Q: What is the target?

A: It is a CBS domain-containing protein from bacteria, and the sequence used may be just one domain of it. CBS domains usually come in pairs, and many bind adenosine-containing nucleotides. The binder is a minibinder of 71 residues. Every structure and every ranking here is computed from predicted interfaces; nothing is measured in a laboratory.

Q: These are the sequences I have, and I'd like to know where the two proteins meet.
Target: MTRSVRSLLRRPVVAVESTATLADADAALRSDGLEAVAVVRDGRLVGLVTADDLVAARPSAATTLSIGEINGALATIPIQSIMRRDIATIAPDTPIAEAARLLRDGSGPLAVLEGGDLVGLVGTADLLPELEQPEPF
Starting binder: SILRKMVEYMKRLLELARNGRYEEARELIREIRRRKDLGFEVVEAEVRPDGLYGVFRGPNVVYIFRHNLNQ

In silico complex, binder last:
Amino acid sequence: MTRSVRSLLRRPVVAVESTATLADADAALRSDGLEAVAVVRDGRLVGLVTADDLVAARPSAATTLSIGEINGALATIPIQSIMRRDIATIAPDTPIAEAARLLRDGSGPLAVLEGGDLVGLVGTADLLPELEQPEPF
Amino acid sequence: SILRKMVEYMKRLLELARNGRYEEARELIREIRRRKDLGFEVVEAEVRPDGLYGVFRGPNVVYIFRHNLNQ
Repeated sequence: MTRSVRSLLRRPVVAVESTATLADADAALRSDGLEAVAVVRDGRLVGLVTADDLVAARPSAATTLSIGEINGALATIPIQSIMRRDIATIAPDTPIAEAARLLRDGSGPLAVLEGGDLVGLVGTADLLPELEQPEPF
Repeated sequence: SILRKMVEYMKRLLELARNGRYEEARELIREIRRRKDLGFEVVEAEVRPDGLYGVFRGPNVVYIFRHNLNQ
């Protein structure tokens, strides 16, 4: 039996509304130690933000800013201004080997859609146990 | 879809909150908590004059929303 992406979907994906700010995305990522958060509108995936994207978008001259001032700045920046709009998608029945190839080619994180519904996100870390096993190539 | 239901309820909460109908928004939250047929649960939800915040959890998606109501 070929193992599929469905077996990797052990945790729910965290999503925020398209009207969210960087502060909202930051809080969402911190709550579960996530590498990415989905952006949705009307129940449909419209964007993706990684932890690295948030780091890149933070105010760069903040050596004298308090935590409250940094959080205030993040709350003024719309998520839509930094979110990735070109998102690679796969299905739950996609073989893990195919997902791994897409991630090696730099297409990740991958959004998993089932019938148009966002049901997961797959990044390289989600494949780590599979990468440590002998694999037919 | 469960995520689409989450978003629809969030939009209903937001509309009520933006129009100052806070107790109706809280009653809608209580309705969501009572319903077993939605496929998701309310983990957190708060309606104040200055903000609407919620976390809905389904089997595949946790939906987090926060809206500043001070305009």

A: The site centers on a target strand, Val13 to Glu17, with Val40, Asp42, Gly43 and Asp117 to Val119 on one side and Thr19 to Asp24 on the other. It mixes small greasy residues with acids. In the starting model, the binder's strand 3 pairs with the target strand through Val62 and Ile64, while its Tyr63 reaches target Glu17 and Val40. Its Arg66 faces target Asp24. The start of its helix 1 lies near target Asp42, Gly43 and Asp117. This is the first working design.

Q: Take the mutant with serine 1 to aspartate and arginine 57 to lysine. How does it fare?

A: It ranks lower, so the working design stays. Ser1 hydrogen-bonds to target Asp117 and packs against it, whereas the mutant has no reliably predicted placement. Asp1 would probably put like charges together there. Residue 57 has no steady target contact before the change, so its part is unclear.

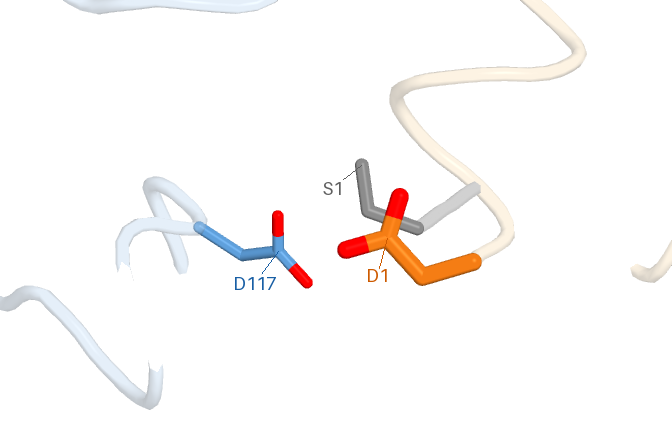
Serine 1 to aspartate, with the old side chain gray, the new one orange and the target's Asp117 blue, the mutant laid onto the earlier design's pose. Each close-up shows one of several predicted models, with close polar atoms joined by dashes; the description keeps to bonds found in a majority of the models.

Q: What about arginine 4 to glutamine with lysine 11 to arginine, both in helix 1?

A: This mutant is predicted to bind more weakly and is not kept. Arg4 has a salt bridge with target Asp117, despite sitting near target Arg44; Gln4 finds no steady partner. Residue 11 switches its salt bridge from target Asp42 to target Asp32, and the whole binder sits differently. Losing the charge at position 4 may contribute, but the two changes can't be separated.

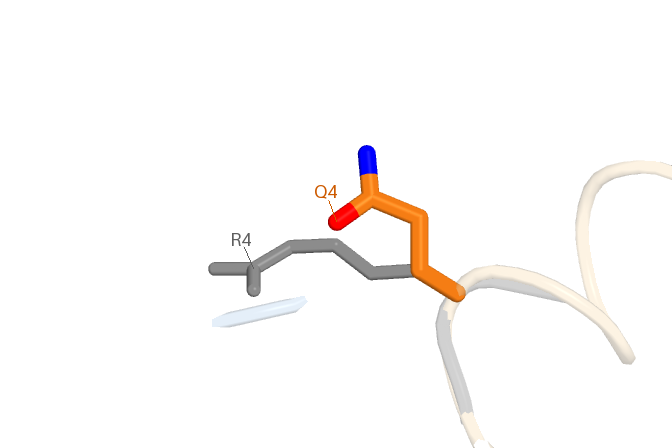
Arginine 4 to glutamine, with the old binder laid onto the new pose and no target residue close enough to be drawn.

Q: Next, asparagine 60 to leucine and tyrosine 63 to arginine.

A: It ranks far lower, and the working design is unchanged. Asn60 pairs by backbone with target Val13 and packs on target Val119. Tyr63 hydrogen-bonds to target Glu17 and packs on it and target Val40. The mutant's pose is too uncertain to show what replaces these contacts. Arginine could suit an acid, so the likelier loss at 63 is the aromatic ring.

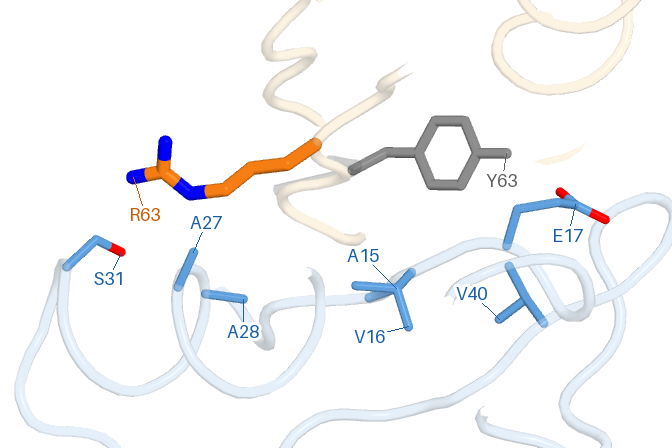
Tyrosine 63 to arginine, laid onto the earlier design's pose, near the target's Glu17, Val40 and Ala28.

Q: And arginine 4 to phenylalanine together with arginine 66 to tryptophan?

A: Far lower again, and neither change is carried forward. In the working design these arginines form salt bridges with target Asp117 and target Asp24. The mutant yields no dependable pose. Both new side chains are uncharged, which probably leaves those acids without partners.

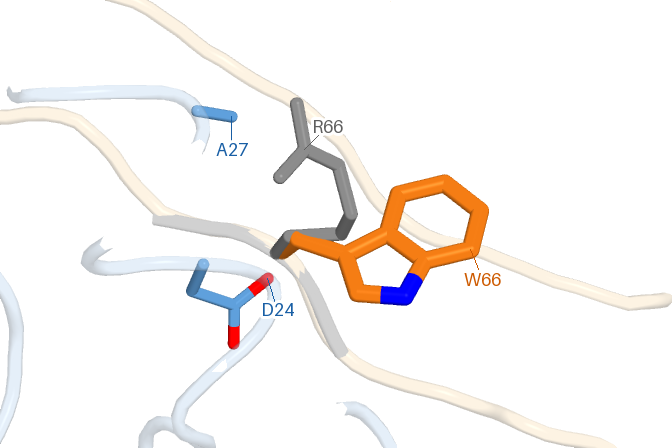
Arginine 66 to tryptophan, laid onto the earlier design's pose, beside the target's Asp24 and Ala27.

Q: Suppose valine 62 becomes lysine while tyrosine 63 becomes arginine.

A: The mutant is predicted to bind much more weakly, so both residues revert. Val62 packs on target Pro12 and Val14 and pairs by backbone with target Val13 and Ala15; Tyr63 covers target Glu17 and Val40. No trustworthy placement remains. A charged lysine is probably a poor match for the greasy patch around Val62.

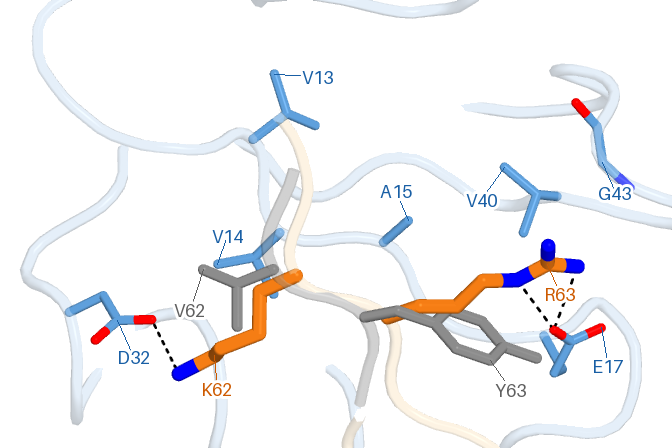
Valine 62 to lysine and tyrosine 63 to arginine, with the target's Val14, Glu17 and Val40 among the residues drawn.

Q: How does methionine 10 to phenylalanine with valine 62 to proline compare?

A: It falls far below the working design, which stands. Met10 only grazes target Glu17, while Val62 has both packing and strand pairing to lose. The model gives no firm pose for the mutant. Proline generally disrupts strand pairing, a plausible reason here, though Phe10 isn't tested alone.

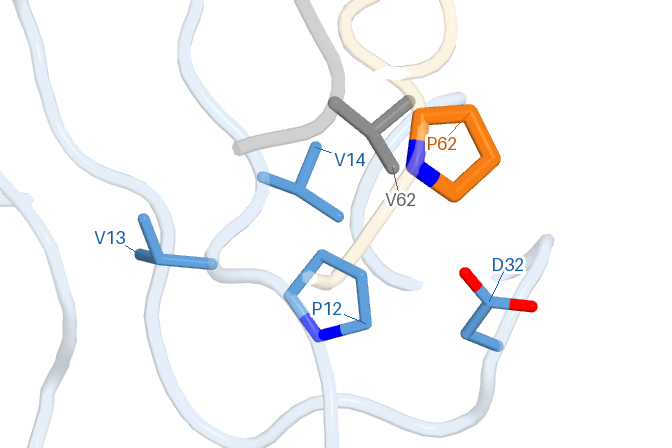
Valine 62 to proline, laid onto the earlier design's pose, near the target's Pro12, Val13 and Val14.

Q: Leucine 3 to serine, plus arginine 57 to tyrosine?

A: That mutant ranks far lower and is dropped. Leu3 packs on target Gly43; Arg57 has no steady target contact. With the mutant's position unresolved, the new contacts are unknown. Serine is smaller and more polar than leucine, so it probably covers less greasy surface, but the contacts don't explain what Tyr57 does.

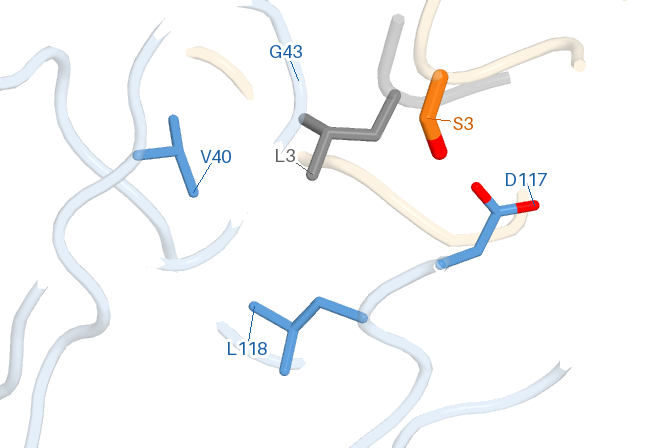
Leucine 3 to serine, laid onto the earlier design's pose, near the target's Gly43, Val40 and Leu118.

Q: Now methionine 10 to aspartate and tyrosine 63 to asparagine.

A: The prediction is weaker binding, and the working design remains. Asn63 keeps the hydrogen bond to target Glu17 but loses the packing on it and on target Val40. Asp10 comes close to the same glutamate, probably an unfavorable pairing of like charges. Elsewhere, Ile64 stops packing on target Val14. Phe65 now packs on target Glu17, and Arg66 packs on target Asp24 and gains a backbone hydrogen bond to target Thr19, but these gains don't rescue the ranking.

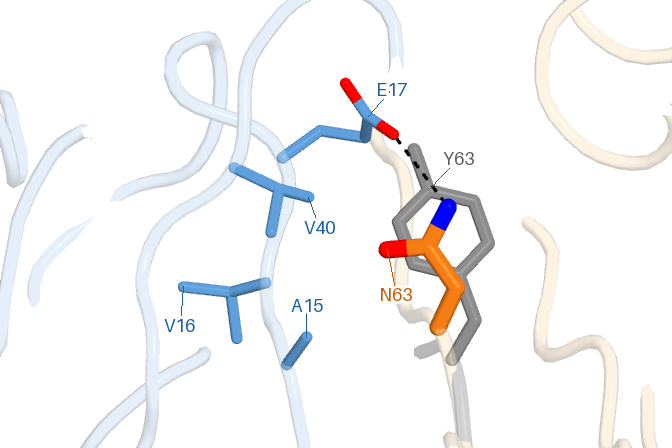
Tyrosine 63 to asparagine, near the target's Glu17, Val40 and Ala15.

Q: What happens with tyrosine 63 to serine and arginine 66 to asparagine?

A: The drop is large, and nothing is kept. Tyr63 provides packing and a hydrogen bond at target Glu17, and Arg66 a salt bridge with target Asp24. No pose of the mutant can be relied on. Both replacements are smaller, and Asn66 is uncharged, so lost reach and charge are likely factors.

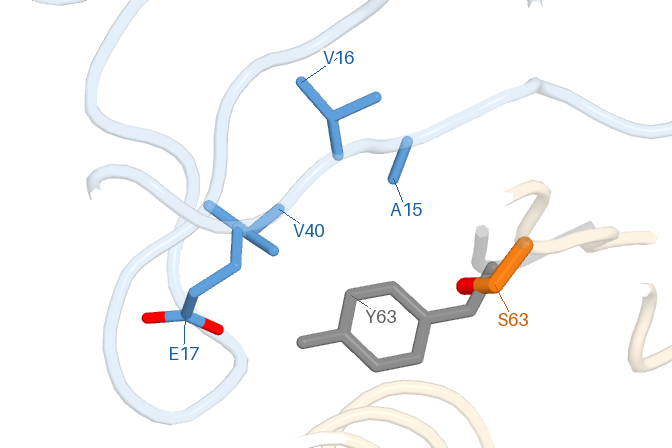
Tyrosine 63 to serine, near the target's Glu17, Val40 and Val16.

Q: Histidine 67 to tyrosine and asparagine 68 to aspartate, at the end of strand 3?

A: This pair ranks lower, leaving the working design in place. His67 lightly touches target Thr19, and Asn68 has no steady contact. In a different overall pose, Tyr67 packs on target Arg10 and hydrogen-bonds to its backbone, while Asp68 just reaches target Arg6. These new contacts don't explain the lower rank.

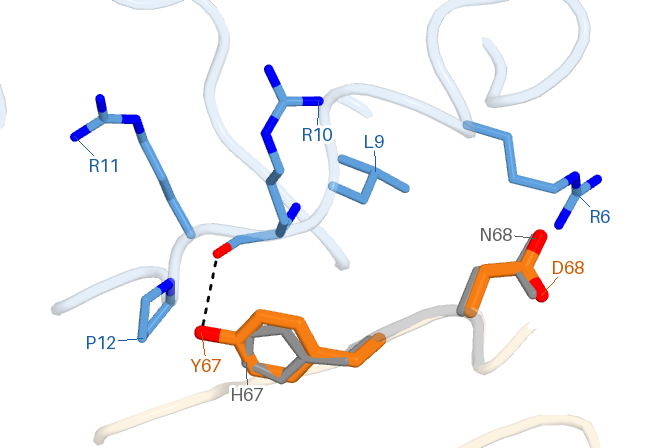
Histidine 67 to tyrosine and asparagine 68 to aspartate, with the old binder laid onto the new pose, near the target's Arg6 and Arg10.

Q: Arginine 4 to glutamine again, this time with arginine 66 to lysine?

A: It is predicted to bind more weakly, so both arginines stay. They hold salt bridges with target Asp117 and target Asp24. Lys66 keeps the positive charge, yet the mutant has no well-defined placement. The loss of charge at position 4 may matter more, but this pairing can't show that.

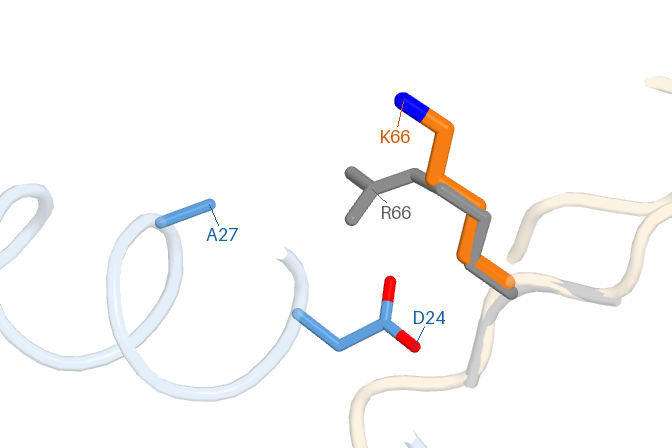
Arginine 66 to lysine, laid onto the earlier design's pose, near the target's Asp24 and Ala27.

Q: Consider leucine 3 to methionine with valine 62 to alanine.

A: The ranking goes down, and the working design holds. Leu3 packs on target Gly43, and Val62 on target Pro12 and Val14. The mutant's contacts can't be read with confidence. Alanine is smaller than valine and probably fills the greasy patch less well; whether Met3 adds to the loss is open.

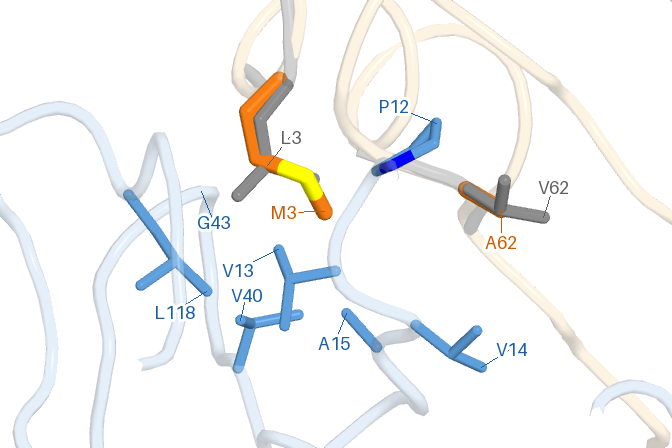
Leucine 3 to methionine and valine 62 to alanine, laid onto the earlier design's pose, near the target's Pro12, Val14 and Gly43.

Q: And serine 1 to threonine with arginine 66 to tyrosine?

A: Much lower, so neither is adopted. Ser1 contacts target Asp117, and Arg66 forms a salt bridge with target Asp24. The mutant's pose is unsettled. Tyrosine cannot replace arginine's positive charge, a likely part of the loss, though Thr1 may also contribute.

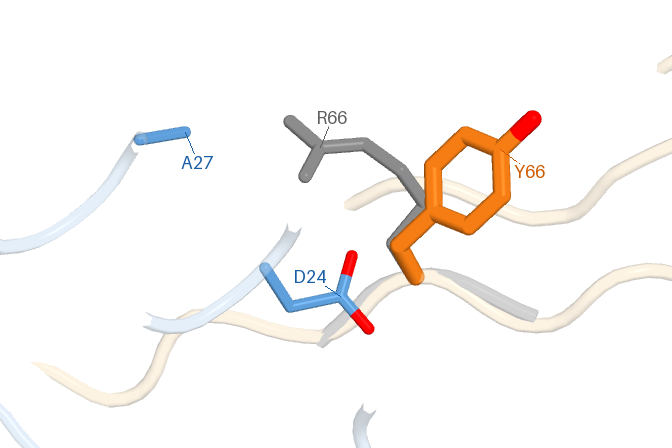
Arginine 66 to tyrosine, laid onto the earlier design's pose, near the target's Asp24 and Ala27.

Q: Leucine 3 to glutamate and arginine 4 to histidine, side by side in helix 1?

A: That mutant ranks below the working design and is set aside. It gives up Leu3's packing on target Gly43 and Arg4's salt bridge with target Asp117, with no clear pose to show replacements. Glu3 adds negative charge close to target acids, which is probably unhelpful.

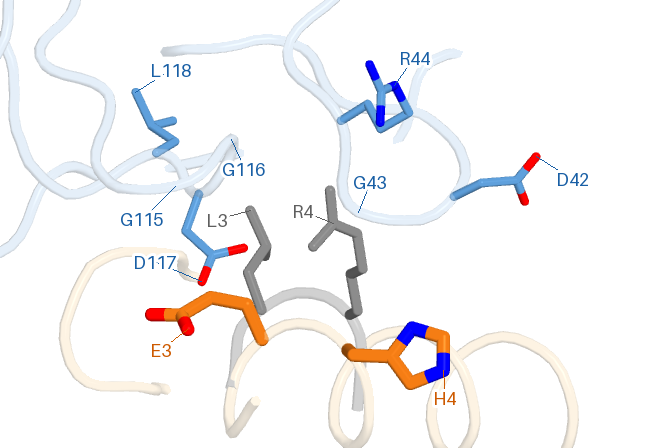
Leucine 3 to glutamate and arginine 4 to histidine, laid onto the earlier design's pose, near the target's Asp42, Gly43 and Asp117.

Q: Lysine 11 to isoleucine and valine 62 to methionine?

A: Weaker binding is predicted, and the working design is retained. Ile11 loses the salt bridge with target Asp42 and gains no steady contact. Met62 keeps its backbone pairing with target Ala15 but loses that with Val13, along with the packing on Pro12 and Val14. The pose also shifts. An uncharged residue facing an acid is one likely problem.

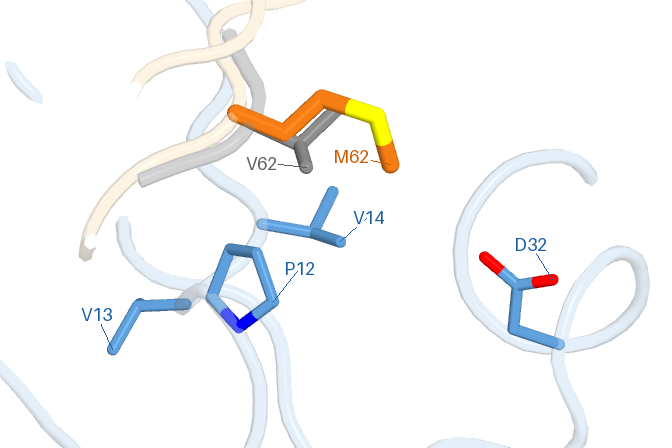
Valine 62 to methionine, near the target's Pro12, Val13 and Val14.

Q: Then valine 55 to isoleucine, in strand 2, with asparagine 60 to glutamine.

A: This mutant ranks far higher, and both changes enter the working design. Yet neither gains a direct contact: Ile55 has none that is steady, and Gln60 keeps the backbone pairing with target Val13 and the packing on target Val119. Elsewhere, Phe65 packs on target Glu17, while Arg66 packs on target Asp24 and makes a backbone hydrogen bond to target Thr19. Those same gains accompany the lower-ranked Asp10 and Asn63 mutant, so they don't fully explain the jump.

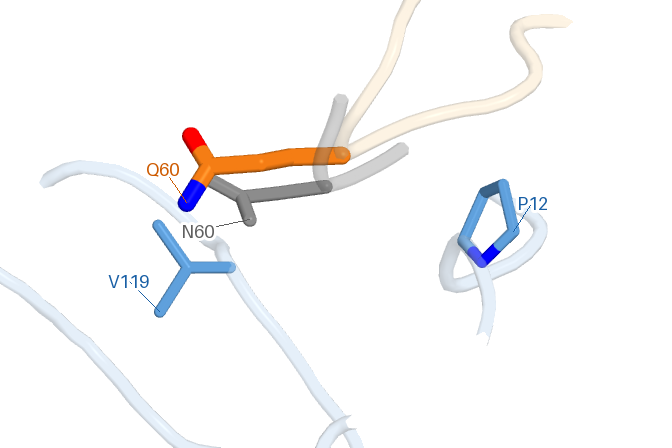
Asparagine 60 to glutamine, near the target's Pro12 and Val119.

Q: From that design, methionine 10 to arginine and isoleucine 29 to valine?

A: It is predicted to bind more tightly, and both changes are carried forward. Met10 barely meets target Glu17; Arg10 packs on it and forms salt bridges with it and target Asp42. Lys11 gives up its own salt bridge with Asp42 but packs there instead. A positive charge between two acids is a likely benefit. Residue 29 has no steady target contact before or after, so its share is unknown.

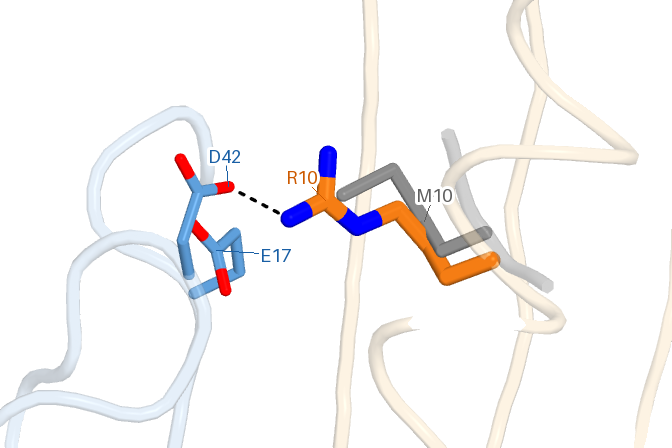
Methionine 10 to arginine, near the target's Glu17 and Asp42.

Q: Finally for helix 1 and the loop before strand 3, leucine 3 to methionine with glycine 58 to asparagine?

A: The mutant ranks about level with the working design, so it is not adopted. Met3 still packs on target Gly43 and adds target Ala15; residue 58 barely brushes target Pro12 either way. Ile2 gains packing on target Val119, and Lys11 regains its salt bridge with target Asp42. Against that, Ser1 loses its packing and Arg4 its salt bridge at target Asp117, and Gln60 no longer packs on Val119. Gains and losses may roughly cancel.

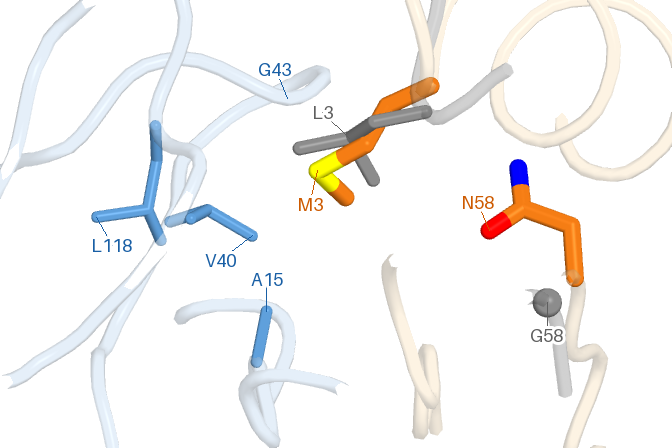
Leucine 3 to methionine and glycine 58 to asparagine, near the target's Ala15, Val40 and Gly43.

Q: Which design is best overall, and what does it carry?

A: The best is the one with isoleucine 55, glutamine 60, arginine 10 and valine 29. It ranks far higher than the start, with a confidently predicted interface.
Final binder: SILRKMVEYRKRLLELARNGRYEEARELVREIRRRKDLGFEVVEAEVRPDGLYGIFRGPQVVYIFRHNLNQ

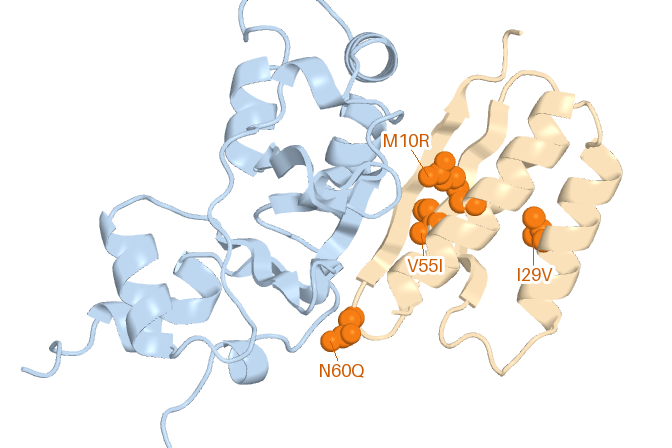
The whole final complex, with the target pale blue, the binder pale orange and the side chains that differ from the start shown as orange spheres.

Q: So what does this target want from a binder?

A: The predictions favor a strand that pairs with target Val13 to Glu17, flanked by positive charge. At binder position 62, they favor valine: lysine, proline, alanine and methionine all come in lower-ranked mutants. At 63, tyrosine combines a ring with a hydrogen bond to target Glu17, and arginine, asparagine and serine all accompany losses. Because every one of those mutants carries a second change, the lessons are strong hints rather than proof.

For the acids, arginine is favored at position 4 for target Asp117, at 66 for Asp24, and at 10 for Glu17 and Asp42. Lysine at 66 also appears in a lower-ranked mutant, so charge alone may not be enough there. At 11, lysine serves near Asp42; arginine and isoleucine appear only in lower-ranked pairs. Position 3 favors a greasy side chain: leucine works, methionine may be tolerated, and serine and glutamate look poor. Serine is the safest choice at 1, and glutamine looks good at 60, though its benefit is not separated from that of isoleucine 55.

What to avoid is extra negative charge near the target's acids, and charged or strand-breaking residues at position 62.